User: How does a small protein grip a surface of exposed aromatic rings, prolines and aliphatic side chains, with a few polar and charged groups among them? The target is a gammaproteobacterial NAD(+) diphosphatase, and the binder has 66 residues.

Target sequence: MIVIVEHEGACLLGRQAGWPEKRYSTLAGFVEPGETLEQAVRREVAEEAGVEVLDCDYHSSQPWPFPGSLMLGFTATAARRDIRLADGELEDARWFTAAEIVAALRAGELRLSPSISVSYRLIEHWLAGQGIDLAAELAALPS

Starting binder: HLRLQIRQAYVLDGRRYVAELFRDDDGDYVATIRRADSDRPIRRADLKATSDDPLVWWTRAGMWLI

Advisor: It has to cover the nonpolar patches closely without stranding the polar groups. Here the binder's strands and helix meet the target's P63 to P67 stretch, with W19, P20 and I116 also in the site. All structures and binding effects here are computed, so however reasonable they seem, none has been measured. Each round makes replacements in the parent, meaning the best binder so far.

User: The first round is L12M, at a strand leucine touching target Q62 and I116. Is it beneficial, detrimental or neutral?

Advisor: Neutral in the prediction, so L12 stays. Methionine keeps both partners and reaches target S117 and R121, while binder Y10 loses target P63. The changes may cancel.

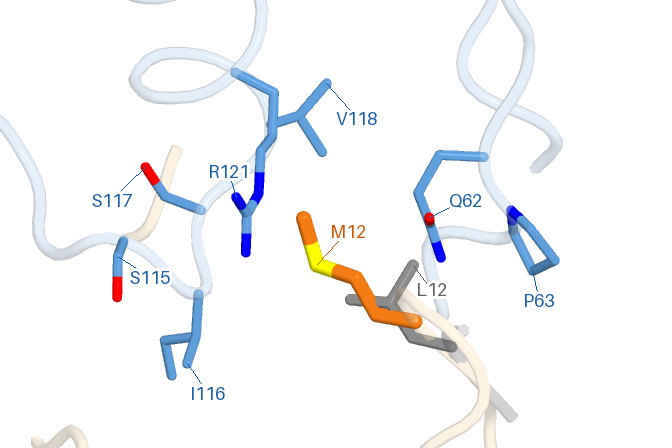
L12M near target Q62, I116, S117 and R121, with the old side chain gray, the new one orange and the target blue. Only one of the repeated predictions is pictured each time, with dashes for its possible hydrogen bonds; the text goes by what most predictions agree on, which may be fewer bonds.

User: Next come I33V, R43E and A61K. Binder I33 touches target W64, F66 and I116. R43 lies against target P114 and I116, near the like-charged R23, and A61 meets target F66. Does binding improve?

Advisor: No, predicted binding declines, and the parent stands. The variant has no reliable placement on the target, so there are no new contacts to read and no single replacement to blame.

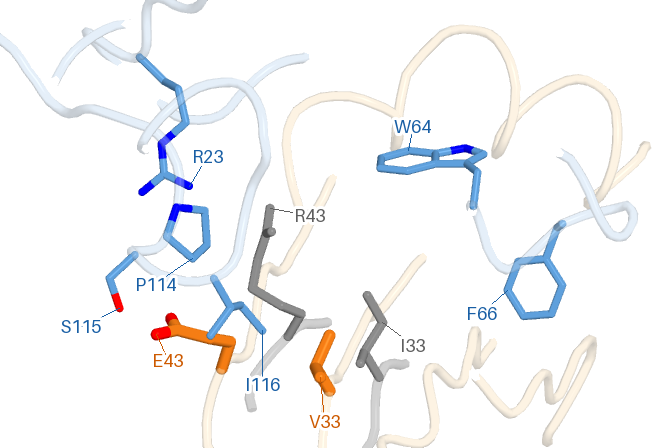
R43E and I33V with target R23, W64, F66, P114 and I116.

User: Say we make A61L alone, at that helix alanine beside target F66. Gain, loss or no real change?

Advisor: A predicted loss, so alanine stays. The binding arrangement becomes uncertain. Leucine is chemically suited to an aromatic neighbor, so the likely trouble is lack of room.

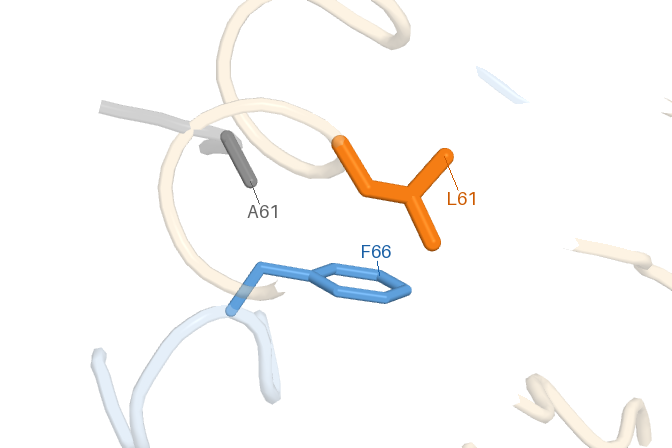
A61L beside target F66.

User: Which label fits L65W? This helix leucine rests on target W64 and F66.

Advisor: Detrimental, as computed, and it is dropped. No dependable complex emerges. Tryptophan's rigid double ring may be too large to settle against the target's rings.

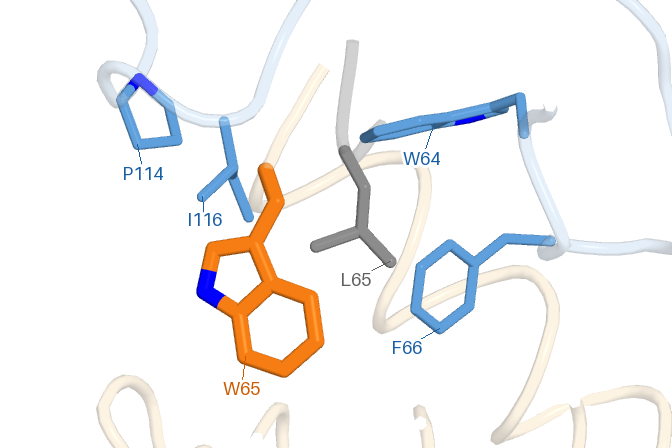
L65W with target W64, F66, P114 and I116.

User: Now W58Y, G62L and W64L, all in the helix. Binder W58 touches target P65, F66 and P67 and hydrogen-bonds to the P65 backbone. G62 grazes target W64 and F66. The binder's own W64 meets target W19 and P20 and bonds to the G18 backbone. Is binding better?

Advisor: No, it is predicted to weaken, and none is kept. The binder's position is unresolved. Shrinking the tryptophans could cost packing, and filling the glycine's space could cause crowding, but these effects cannot be separated.

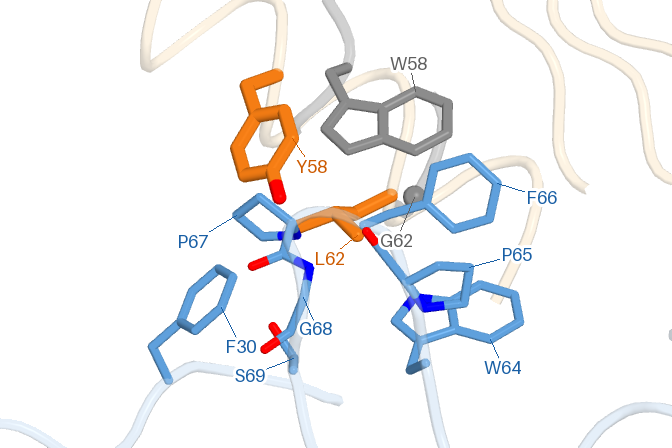
W58Y and G62L, laid onto the parent's pose, with target F30, W64, P65, F66 and P67.

User: Suppose we make R43D, at the strand arginine touching target P114 and I116 near R23. Gain, loss or no real change?

Advisor: A predicted gain, and this becomes the parent. Aspartate keeps target P114 and forms a salt bridge with R23, probably turning repulsion into attraction. Elsewhere, binder M63 picks up target Q16 and F30, while binder W64 loses its bond to target G18. The earlier glutamate also reversed this charge, but its companion replacements may have masked any benefit.

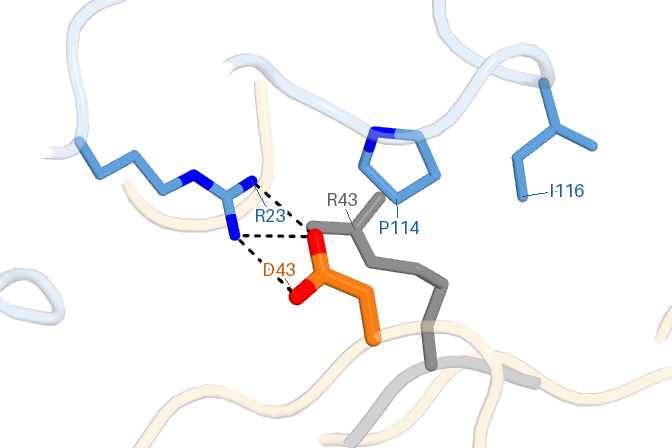
R43D with target R23, P114 and I116.

User: How would you label Y10V with A61Y? The strand tyrosine lies on target P63 and P65, and the alanine on target F66.

Advisor: Strongly detrimental in the prediction, so both are discarded. No trustworthy arrangement results. Valine removes a ring that suits proline faces, and tyrosine adds bulk where leucine already fares poorly. Either could be responsible.

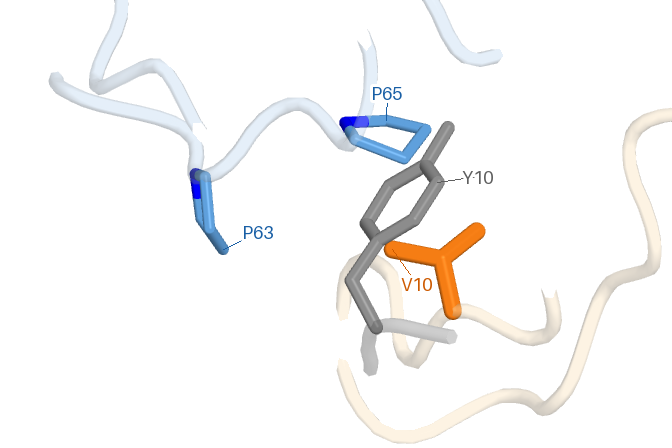
Y10V with target P63 and P65.

User: Do D13N and A61L improve binding? Binder D13, in a loop, forms a salt bridge with target R121, and A61 adjoins target F66.

Advisor: No, predicted binding falls sharply, and the parent stays. The docking is again uncertain. Neutral asparagine cannot form a salt bridge, but A61L is unfavorable by itself, so the cost of losing the charge is unclear.

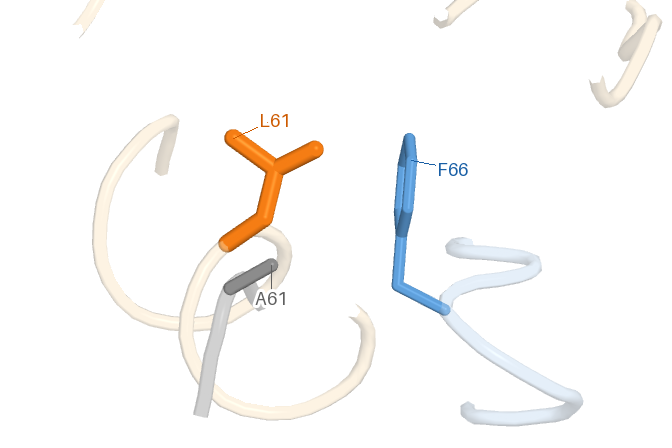
A61L next to target F66.

User: Take Y10W, W57M and I66L. Binder Y10 covers target P63 and P65, and W57 has no consistent partner. The terminal I66 touches target W19 and W64, with backbone bonds to S25 and S113. Gain, loss or no real change?

Advisor: No real change is predicted, so none carries forward. W10 covers the same prolines, M57 stays off the target, and L66 keeps the backbone bonds while trading target W19 for M71. The chemistry is probably too similar to matter here.

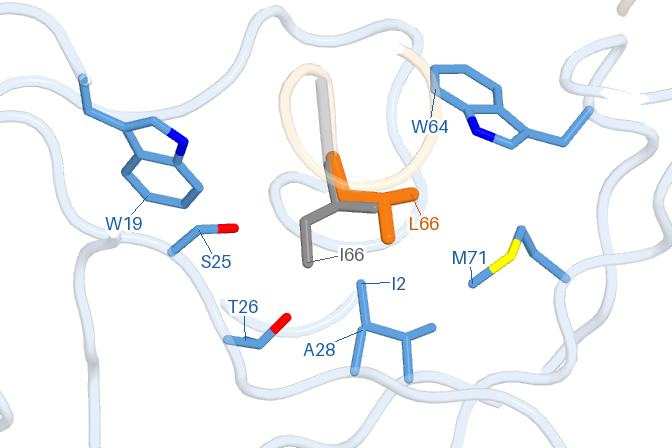
I66L with target I2, W19, S25, W64 and M71.

User: What label does L65H get, at the leucine against target W64 and F66?

Advisor: Detrimental, by the prediction, so leucine remains. Histidine touches the same rings, but binder M63 loses its backbone bond to target Q16, and binder I66 loses target W19. In this parent, it may unsettle its neighbors.

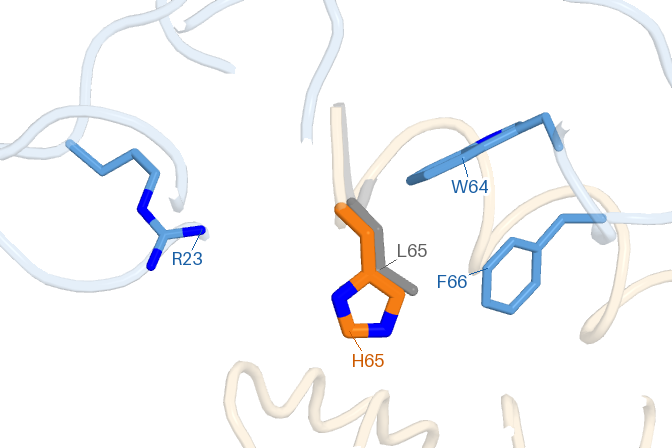
L65H with target R23, W64 and F66.

User: Consider Y10W, V11K and W64A. Binder Y10 sits on target P63 and P65, and V11 only brushes P63. Binder W64 lies against target G18, W19 and P20, with a backbone bond to W19. Has binding improved?

Advisor: Yes, predicted binding improves, and all three enter the parent. W10 adds target W64 to the prolines, while K11 remains peripheral. A64 keeps target W19 and bonds through its backbone to R23. Binder A45 now reaches target P20, and I66 reaches target I2. The smaller residue may let the binder reseat, though no replacement is isolated.

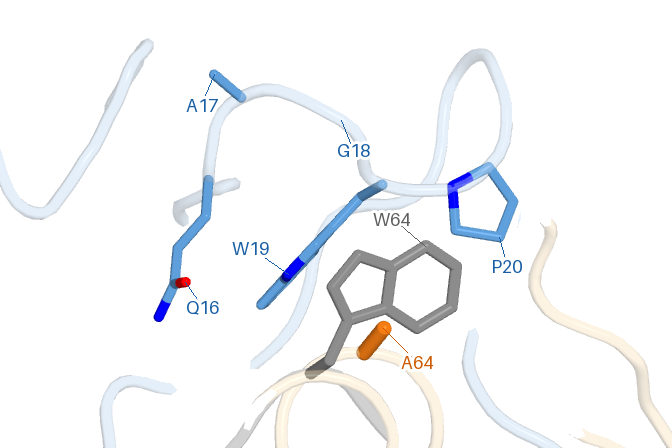
W64A with target Q16, G18, W19 and P20.

User: Say we add A31S, A45I and L65H. In the strands, A31 has no lasting contact and A45 touches target P20. L65 now touches only target F66. Gain, loss or no real change?

Advisor: A computed gain, giving a new parent. S31 grazes target F66, and I45 offers P20 a larger nonpolar surface. H65 meets target W64 and F66, and the backbones of H65 and I66 bond to target S113. Since histidine alone is unfavorable in the earlier parent, either the neighboring alanine changes its fit or the other replacements outweigh it.

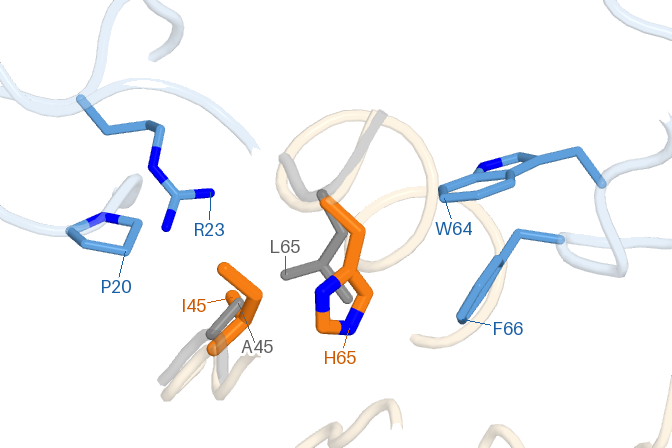
L65H and A45I with target P20, R23, W64 and F66.

User: Which label suits A64F with H65L? Binder A64 touches target W19 and bonds to R23, while H65 touches target W64 and F66 and bonds to S113.

Advisor: Strongly detrimental, as modelled, and neither is kept. F64 spreads over target W19, P20 and R23, and L65 retains the aromatic contacts. However, the backbone bond to R23 disappears, as do those from binder positions 65 and 66 to S113. Added bulk may displace the binder's end.

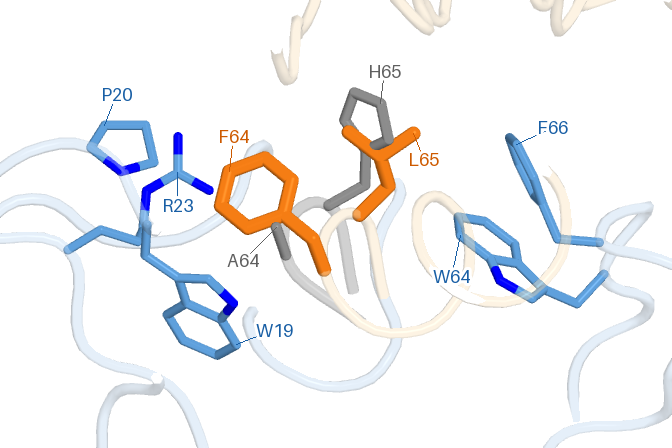
H65L and A64F with target W19, P20, R23, W64 and F66.

User: Is binding better with Q8R and I66L? The strand glutamine touches target P65. I66 contacts target I2, W64, M71, S117 and V118, with backbone bonds to S113, S117 and S119.

Advisor: Yes, it is predicted to improve, and both join the parent. R8 still lies on target P65. L66 keeps target I2, W64 and M71 and adds a backbone bond to S25, while binder I33 picks up target I116. Leucine may seat the terminus better, but it also appears in a neutral round, so the surroundings or R8 could matter.

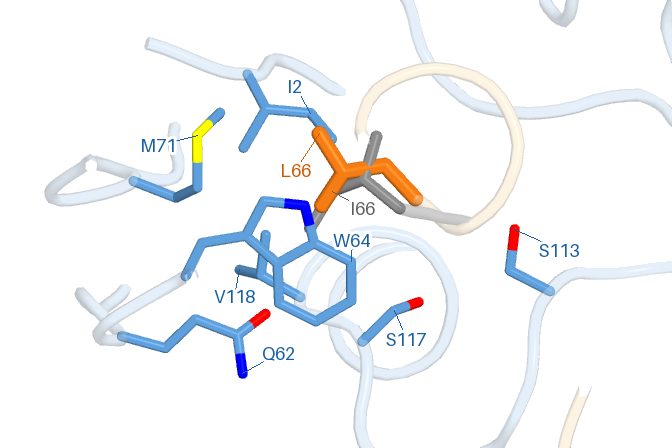
I66L with target I2, W64, M71, S113, S117 and V118.

User: Now I33V, R44E and L47D, all in strands. Binder I33 spans target W64, F66 and I116, R44 skims target P20, and L47 has no stable contact. Gain, loss or no real change?

Advisor: A large predicted loss, so the parent holds. V33 retains only target F66, and neither acid finds a steady partner. Binder W10 loses target W64, and W58 loses its bond to target P65. Valine may leave a gap, though the new charges could also disturb the binder.

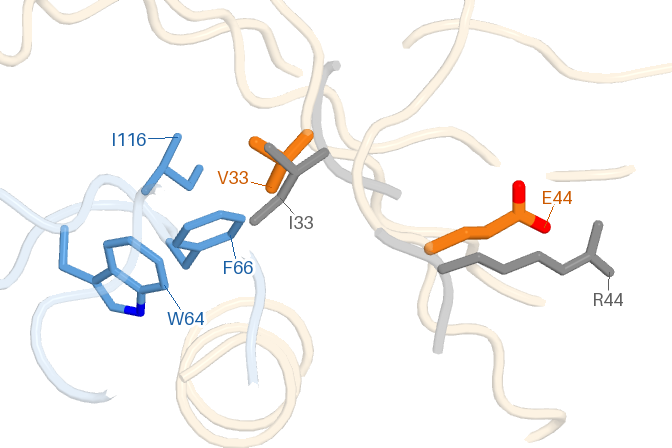
I33V and R44E with target W64, F66 and I116.

User: How would you label A19M, I33A and A64S? The strand residue A19 touches target F66, and I33 touches target W64, F66 and I116. A64 meets target W19 and bonds to R23.

Advisor: Strongly detrimental in the prediction, and all are dropped. M19 reaches target W64, P65 and F66, but A33 barely reaches I116. S64 hydrogen-bonds to target W19 and loses the R23 bond. Binder W58 loses its packing on target P65, and H65 loses target F66. Methionine apparently cannot make up for isoleucine, although serine may share the blame.

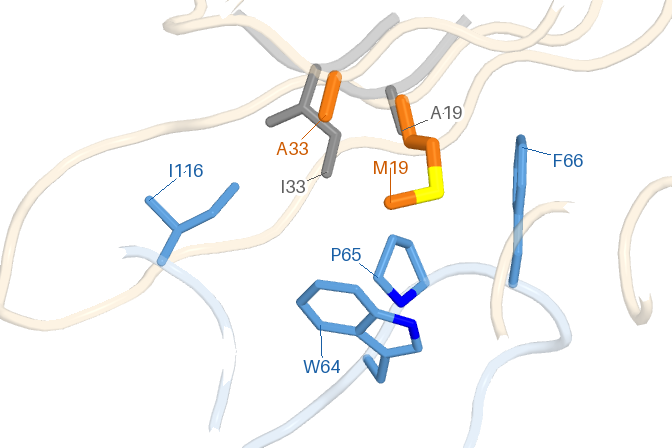
A19M and I33A with target W64, P65, F66 and I116.

User: Which design comes out best overall?

Advisor: The one carrying Q8R, Y10W, V11K, A31S, R43D, A45I, W64A, L65H and I66L. It is predicted to bind far better than the start, with a confidently modelled interface.

Final binder: HLRLQIRRAWKLDGRRYVAELFRDDDGDYVSTIRRADSDRPIDRIDLKATSDDPLVWWTRAGMAHL

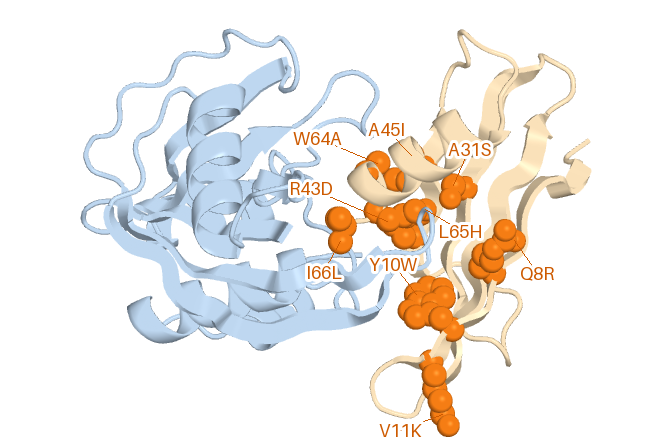
The final complex, with the target pale blue, the binder pale orange and side chains that differ from the start as orange spheres.

User: What does this target want from a binder?

Advisor: The predictions favor close nonpolar cover of the target's P63 to P67 stretch, with aromatic rings at binder positions 10 and 58 and isoleucine at 33 spanning target W64, F66 and I116. They favor aspartate at 43 facing target R23, the clearest single gain, while binder D13 pairs with target R121.

At the binder's end, the favored combination is a small alanine at 64, histidine at 65 and leucine at 66. Leucine nestles against target I2, W64 and M71 while its backbone bonds to nearby serines. These preferences come from grouped replacements and may depend on one another.

The predictions argue against enlarging binder A61, placing tryptophan at 65 or facing target R23 with a positive charge. Less directly, they argue against trimming binder I33 or adding bulk that costs the terminal backbone bonds.